# Engineering an antibody Fv against a Legionella DUF2795 protein

The starting design is an antibody Fv modelled against a DUF2795 domain-containing protein from Legionella.

Target: MSRSQDINPIEVQKYLKGINFPASKQNIIDCAKKNGAPSEVVDTIKNIKEEQFSSPTDISKHINKH

Starting design: VH: QVQLQESGPGLVKPSETLSLTCTVSGGSISFNNDDLGWIRQPPGKGLEWIGSIDHSGDPYYNPSLKSRVTISVDTSKNQFSLKMNSMTAADTAVYYCARQNDFFELLLRDGDSGVDYYWGQGTLVTVSS VL: QSALTQPPSVSGAPGQRVAISCTGSSADVGFSGLVHWYQQLPRTAPKLLIYGSDVRLSGVPDRFSGSQSGTSASLVITGLQPEDEADYFCQSIDLSSFSAVFGTGTKVTVL

Predicted complex (target, then binder):
């Protein structure tokens, strides 16, 4: 099953209302699920290599890193 | 109230390095979540984003300029700076410093936050022999 | 990275409606939710009017409105006033560098 399809970071960020920084990957996953994110978005977050994030842009720049 | 003021030379010779400083008053640049950025505008032309640095010290540069641009922060002086190498006549512009919210932050708001948006008045830098 | 495309100029009589488009050149990412609009009066620094494509800053008249659809955003001024004569710039982010990018700018002329 192919993946590695780049996702628009805006589509992830819109599910992160209420997140506080610094944030762990798990904080971001929990926030996205609470906000009703579809499984594609949650899986995208899970696949980020970094474990801690200092800002919304910090999340976005790591979403599609290979 | 937060205010930003650019300082540096108004005249730079070709091939030299431009060095500008933005002094922030009325609020600390430490412990905030704003981005600190530089923008320029050639006379009679449009705005061009040069780059920014976030509160963690991570820079984000315009790809067309990144090989010759460095942005840095001095929290002890409440200042941030622009260094641009290898200046040419095409770099003649008004240079603005700015302090603004993270670009994506608006999607994270739950309708209860104002927007941080502060620009300096701009300083003309002329590159001439 | 290319600037966002705007018409070079638009014009209208007082009281009329003008619209300014802002179009991204990147086919893989859009401007959904994250386009800012600036007004620049002659010889002054730009002033933020609208952020997040459609949210007016406090103090900005409600005759200014923004919207976004697909790879394009729009700033609309209804009830055009002489003081609205200015340059207008959109701003978004380049998703490859995460640096801001401005539009080419639009001069609004009030006839």
């Amino acid at each position: 099953m192919s993946r590695s399809q780049d996702i628009n970071p805006i589509e992830v960020q819109k599910y992160l209302k209420g997140i506080n920084f610094p944030a762990s990957k798990q904080n971001i996953i929990d926030c996205a699920k609470k906000n009703g994110a579809p499984s594609e978005v949650v899986d995208t977050i899970k696949n980020i290599k970094e474990e801690q994030f200092s800002s919304p842009t910090d999340i976005s720049k790591h979403i599609n890193k290979h | 109230q937060v205010q930003l003021q650019e300082s540096g030379p108004g005249l730079v010779k070709p091939s030299e390095t431009l060095s500008l400083t933005c002094t922030v008053s009325g609020g600390s640049i430490s412990f905030n979540n704003d981005d600190l950025g530089w923008i320029r505008q050639p006379p009679g032309k449009g705005l061009e984003w040069i780059g920014s640095i976030d509160h963690s010290g991570d820079p984000y540069y315009n790809p067309s300029l990144k090989s010759r641009v460095t942005i840095s922060v001095d929290t002890s002086k409440n200042q941030f700076s622009l260094k641009m190498n290898s200046m040419t006549a095409a770099d003649t512009a008004v240079y603005y410093c700015a302090r603004q919210n993270d670009f994506f932050e608006l999607l994270l708001r739950d309708g209860d936050s104002g927007v941080d948006y502060y620009w300096g008045q701009g300083t003309l830098v002329t590159v001439s022999s | 990275q290319s600037a966002l495309t705007q018409p070079p100029s638009v014009s209208g009589a007082p009281g009329q409606r003008v619209a300014i488009s802002c179009t991204g050149s990147s086919a893989d990412v859009g401007f959904s939710g994250l386009v800012h609009w600036y007004q620049q009066l002659p010889r002054t620094a730009p002033k933020l009017l609208i952020y997040g494509s459609d949210v007016r800053l406090s103090g900005v008249p409600d005759r200014f409105s923004g919207s976004q659809s697909g790879t394009s955003a729009s700033l609309v001024i209804t009830g055009l006033q002489p003081e609205d004569e200015a340059d207008y710039f959109c701003q978004s982010i380049d998703l490859s560098s995460f640096s801001a990018v401005f539009g080419t700018g639009t001069k609004v002329t009030v006839l």

All structures and binding effects described here are computed, not measured. Numbering is sequential along each chain; H: and L: mark heavy and light chain residues, and target residues have no prefix.

In CDR-H3, H:F104 lies across the target's helical residues I10, Q13, P56, T57 and S60, while H:D102 hydrogen-bonds to T57. CDR-H2 meets S54, T57 and K61, and L:F98 in CDR-L3 rests against P9, T57, S60 and K61. Each round modifies the best design so far, called the reference.

## Round 1: H:L108Q + L:F98Y + L:A100G

Compared with the start, these replacements are predicted to enhance affinity, and they form the new reference. L:Y98 loses P9, but its hydroxyl allows a hydrogen bond to the S60 backbone. H:Q108 keeps L16 and trades P56 for K17, a polar neighbour that may suit an amide. L:G100 makes no steady contact, and the salt bridge from H:D58 to K61 disappears.

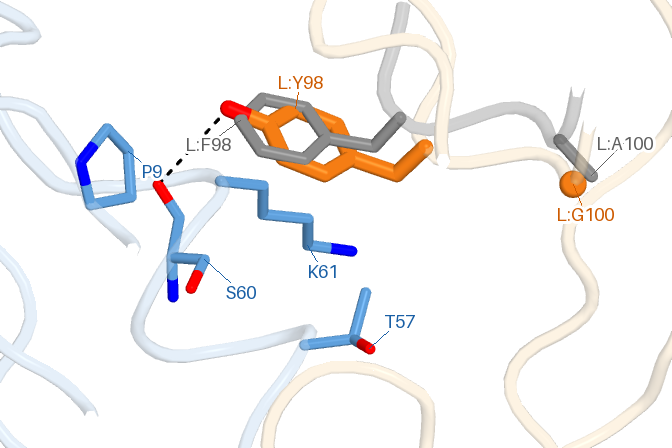
L:F98Y + L:A100G near P9, T57, S60 and K61, with old side chains gray, new ones orange and target residues blue. Throughout, dashed lines are the polar contacts of just the one model drawn; the discussion ignores those that don't recur across predictions.

## Round 2: H:N33K + L:L95I + L:Y98P

Versus the reference, this variant binds far worse in the model. H:K33 gains a hydrogen bond to the I19 backbone and L:I95 meets P9, but L:P98 gives up S60. Hydrogen bonds from H:S56 to S54 and H:Y60 to K61 also vanish. The new contacts apparently cannot offset these losses.

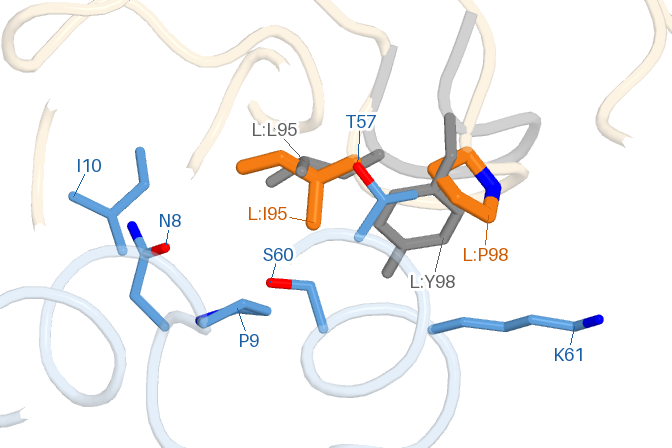
L:Y98P + L:L95I near N8, P9, I10, T57, S60 and K61.

## Round 3: H:N33M + L:Y98R

In silico, this pair should lower affinity sharply. No reliable binding geometry emerges. H:N33 had no steady contact to lose, which casts suspicion on L:R98: it removes the aromatic ring and brings positive charge toward K61.

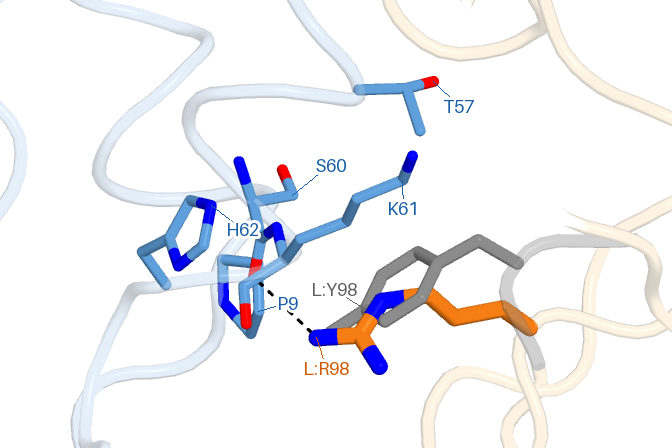
L:Y98R near P9, T57, S60, K61 and H62.

## Round 4: H:N33T + H:F104Y + L:Y98F

These replacements are predicted to reduce affinity greatly. H:Y104 keeps the phenylalanine's partners, H:T33 stays off the target, and H:D110 gains a salt bridge with K17. L:F98, however, loses T57 and the hydrogen bond to S60. Either that loss or a poorly accommodated hydroxyl on H:Y104 could be responsible.

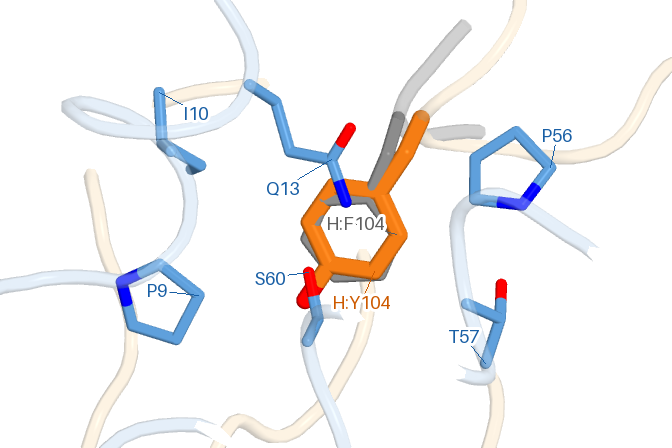
H:F104Y amid P9, I10, Q13, P56, T57 and S60.

## Round 5: H:S56N + H:D102Y

The modelled variant binds far worse than the reference. Its placement is too uncertain to assign contacts. H:S56 had hydrogen-bonded to S54, and H:D102 to both the side chain and backbone of T57. A bulky tyrosine probably cannot reproduce the compact carboxylate's grip.

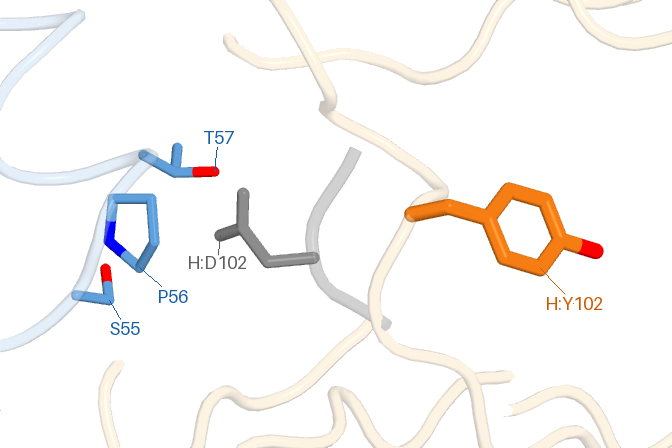
H:D102Y near S55, P56 and T57, with the variant laid onto the earlier design's pose.

## Round 6: H:Y60H + H:F104G + L:Y98S

By calculation, this combination should weaken binding severely. The model finds no convincing complex. All the original rings touched T57, so shrinking or removing them together plausibly strips away much of the surface that fits this helix.

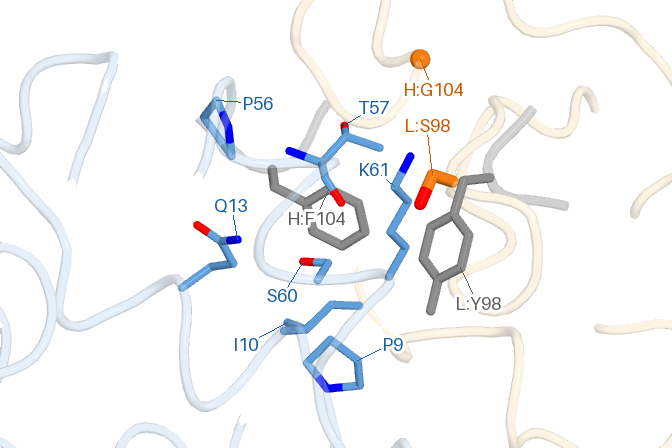
H:F104G + L:Y98S near I10, P56, T57 and S60, with the variant laid onto the earlier design's pose.

## Round 7: H:F104Y + L:S32T + L:L95F

This set is predicted to reduce affinity substantially. Yet H:Y104 adds P9, L:T32 settles against I10, L:F95 meets N8 and P9, and H:D58 regains its K61 salt bridge. H:Q108 loses K17, but the contacts hardly explain so large a drop. H:F104Y, shared with round 4, is a suspect.

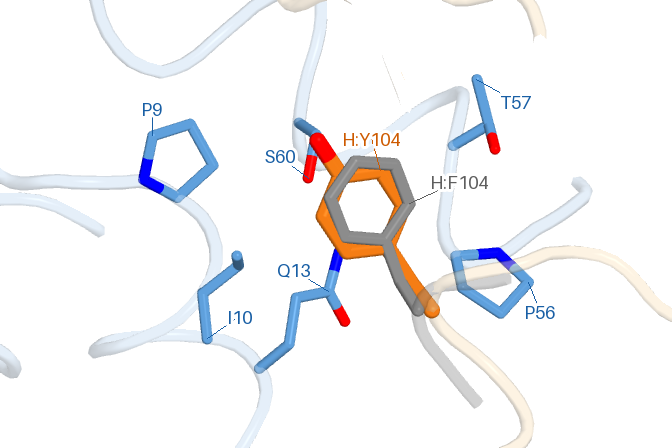
H:F104Y beside P9, I10, Q13, P56, T57 and S60.

## Round 8: H:S56M + H:L107A

In the model, this pair binds better, and it becomes the reference. H:M56 exchanges a hydrogen bond to S54 for packing against it, while H:A107 keeps I10 with less bulk. H:Q108 now reaches Q13, and H:D110 forms a salt bridge with K17. The smaller alanine may let CDR-H3 settle more favorably, although neither replacement is tested alone.

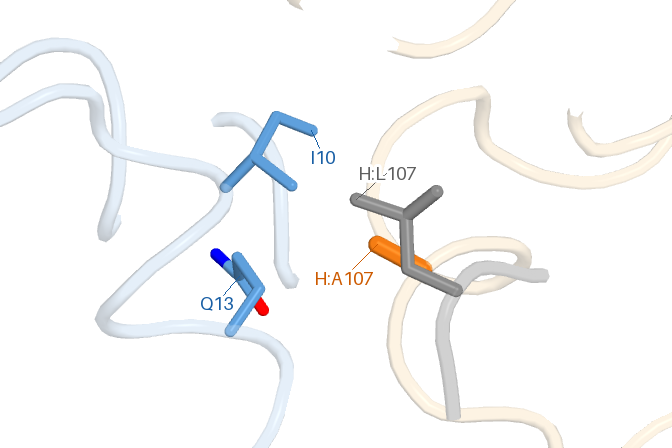
H:L107A near I10 and Q13.

## Round 9: H:D110N + L:Y98H

In silico, these replacements should lower affinity steeply. The Fv has no well-defined placement. H:N110 lacks the charge that paired with K17, and L:H98 offers a smaller, more polar ring to T57, S60 and K61. Either change could matter.

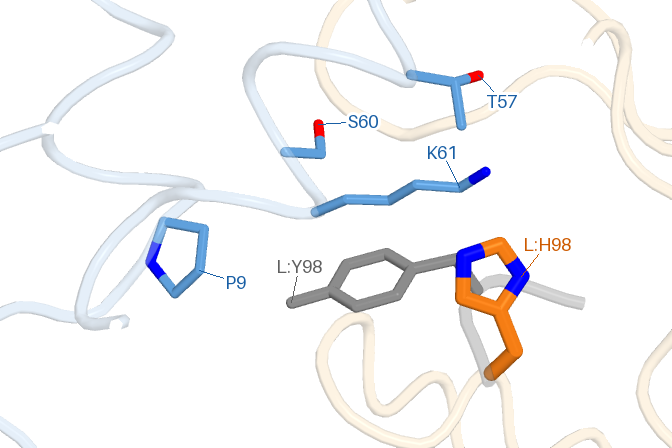
L:Y98H near P9, T57, S60 and K61.

## Round 10: H:F31S + L:V29S + L:G30L

This variant is predicted to roughly preserve affinity, and the reference stands. These CDR-H1 and CDR-L1 positions have no steady target contact before or after, which probably explains their tolerance of quite different side chains.

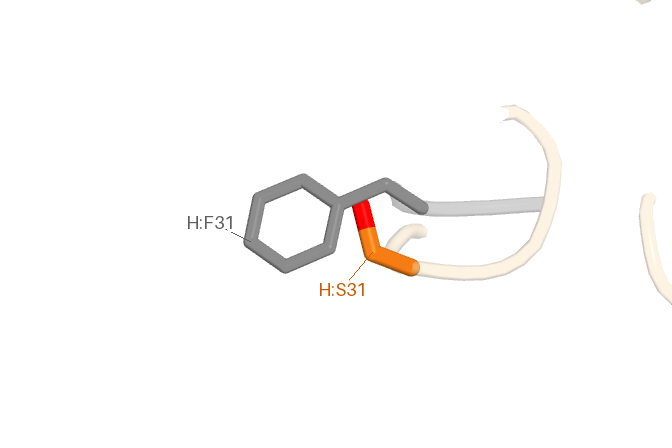
H:F31S, with no target residue close enough to draw.

## Round 11: H:D58Y + H:F104V + L:Y98L

Versus the reference, the computed binding is far worse. No dependable arrangement is found. H:Y58 removes a negative charge near the target's own D58, but any relief seems outweighed: valine and leucine, though hydrophobic, lack the broad ring faces that covered P56, T57 and S60.

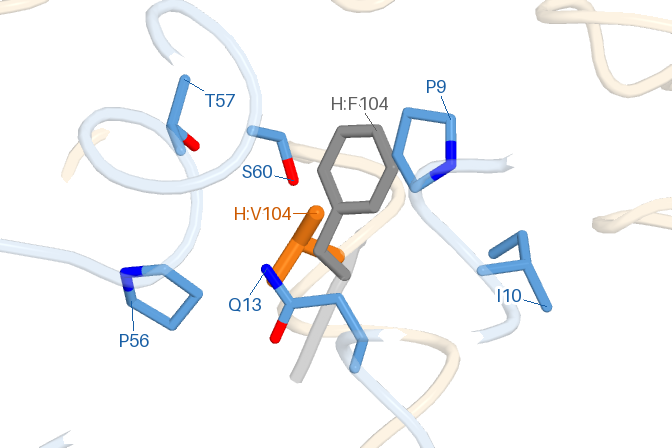
H:F104V amid P9, I10, Q13, P56, T57 and S60.

## Round 12: H:G114D + L:S53N + L:S96D

In silico, these replacements should raise affinity, and they are carried into the reference. H:D114 and L:N53 make no steady contact, and L:D96 only grazes R3. Added negative charge may complement this lysine- and arginine-bearing surface, but direct contacts do little to explain the gain.

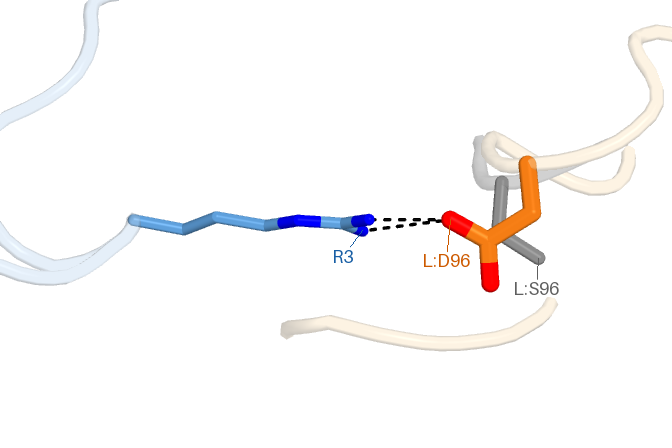
L:S96D near R3.

## Round 13: H:D58W + H:Y60F + L:Y98R

This combination is predicted to reduce affinity drastically. The complex cannot be modelled with confidence. H:D58, which by now hydrogen-bonds to S54, gives way to a bulky indole, and H:Y60, beside T57, loses its hydroxyl. As in round 3, L:R98 may be repelled by K61.

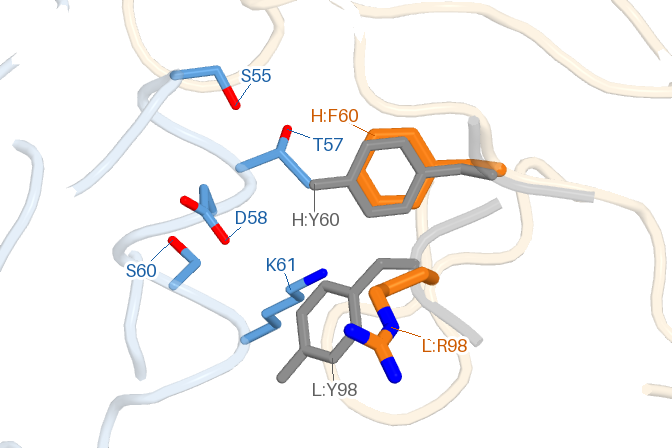
L:Y98R + H:Y60F near S55, T57, D58, S60 and K61, with the variant laid onto the earlier design's pose.

## Round 14: H:D34L + H:G111D

The modelled variant binds about as well as the reference, which is retained. Neither position holds a steady target contact in either design, so moving a negative charge from CDR-H1 to this part of CDR-H3 appears inconsequential.

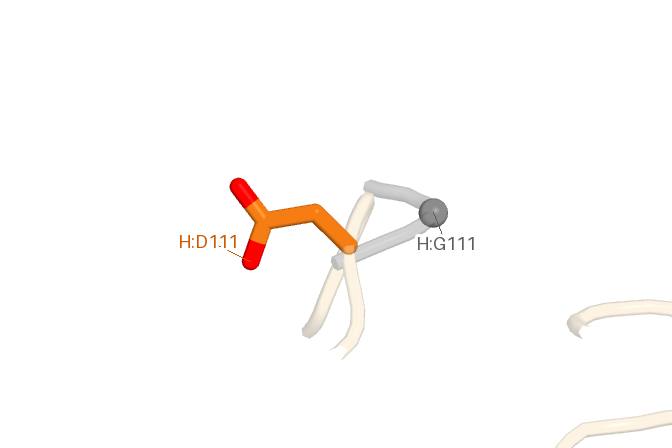
H:G111D, with no target residue close enough to draw.

## Round 15: H:Q108L + L:Y98F

By calculation, restoring these starting residues should lower affinity. H:L108 cannot hydrogen-bond to Q13 as glutamine did, and it leaves L16 and K17 for K14. L:F98 keeps its packing but loses the bond to the S60 backbone, and H:A107 slips off I10. The result suggests that the amide, the hydroxyl or both contributed in round 1.

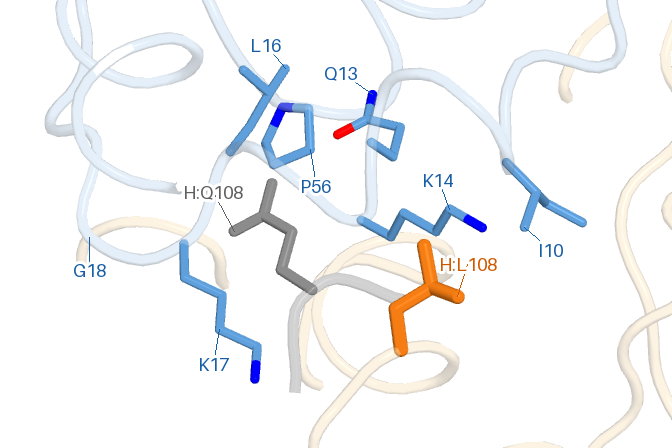
H:Q108L near Q13, K14, L16 and K17.

## Round 16: H:M56S + H:F104H + L:D28Q

These replacements are predicted to reduce affinity considerably. The Fv binds in a different orientation in the model: H:H104 meets F21 and P56, abandoning I10, Q13, T57 and S60. H:S56 leaves S54 to brush K61, and L:Q28 loses a faint contact with R3. Since H:S56 was compatible with the original orientation, the smaller, polar histidine is the likelier cause.

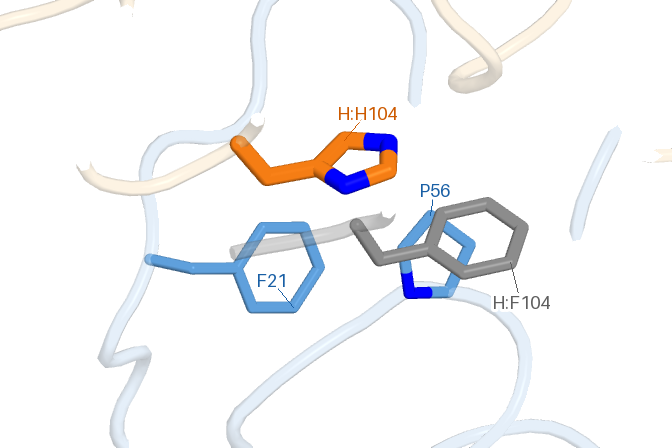
H:F104H near F21 and P56, with the old binder laid onto the new pose.

## Round 17: H:H55S + H:E105Y + H:Q108L

Versus the reference, this variant binds far worse in silico. H:L108 again forfeits the Q13 hydrogen bond and the L16 and K17 contacts, shifting toward I10 and K14 as H:A107 loses I10. H:Y105 only skims P56, where glutamate sat snugly, and H:S55 loses histidine's slight contact with F21. These losses may be cumulative.

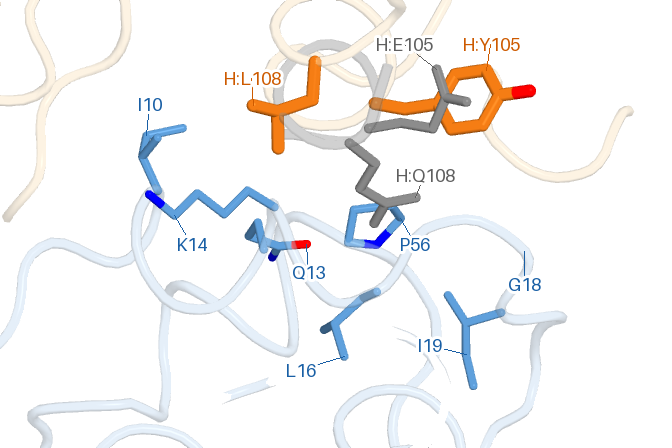
H:Q108L + H:E105Y near I10, Q13, K14, L16 and P56.

## The resulting design

The best design is the reference from round 12, combining the replacements of rounds 1, 8 and 12. It is predicted to bind far better than the start, with a confidently modelled interface.

Final design: VH: QVQLQESGPGLVKPSETLSLTCTVSGGSISFNNDDLGWIRQPPGKGLEWIGSIDHMGDPYYNPSLKSRVTISVDTSKNQFSLKMNSMTAADTAVYYCARQNDFFELAQRDGDSDVDYYWGQGTLVTVSS VL: QSALTQPPSVSGAPGQRVAISCTGSSADVGFSGLVHWYQQLPRTAPKLLIYGNDVRLSGVPDRFSGSQSGTSASLVITGLQPEDEADYFCQSIDLDSYSGVFGTGTKVTVL

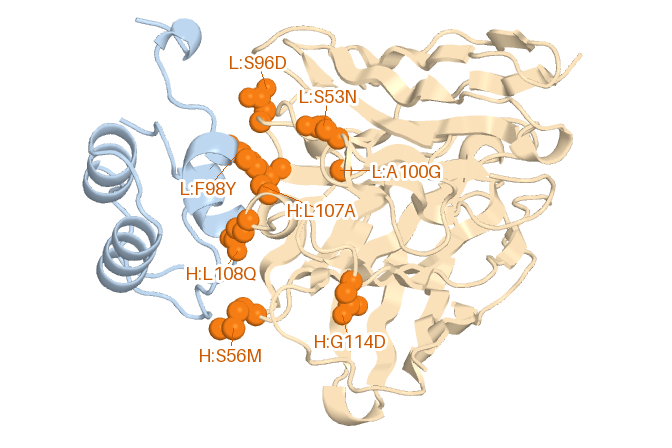
The final complex, with the target pale blue, the binder pale orange and side chains that differ from the start as orange spheres.

## What this target wants

The predictions favor aromatic rings over the target's helical surface: phenylalanine at H:104 spanning I10, Q13, P56, T57 and S60, and tyrosine at L:98 covering T57 and K61 while hydrogen-bonding to the S60 backbone. H:D102 supplies a compact hydrogen-bond acceptor for T57, with H:Y60 alongside.

Around this core, they favor an amide at H:108 for Q13, L16 and K17, a carboxylate at H:110 for K17, and a small side chain at H:107 against I10. H:E105 lies on P56, H:M56 and H:D58 meet S54, and H:D54 hydrogen-bonds to S55.

The changes to avoid are shrinking the H:104 or L:98 rings, adding a hydroxyl at H:104, placing positive charge at L:98 beside K61, and putting bulk at H:102. Because replacements always came in groups, these preferences are inferences from combined effects. Additional contacts elsewhere do not reliably compensate for disturbing this core.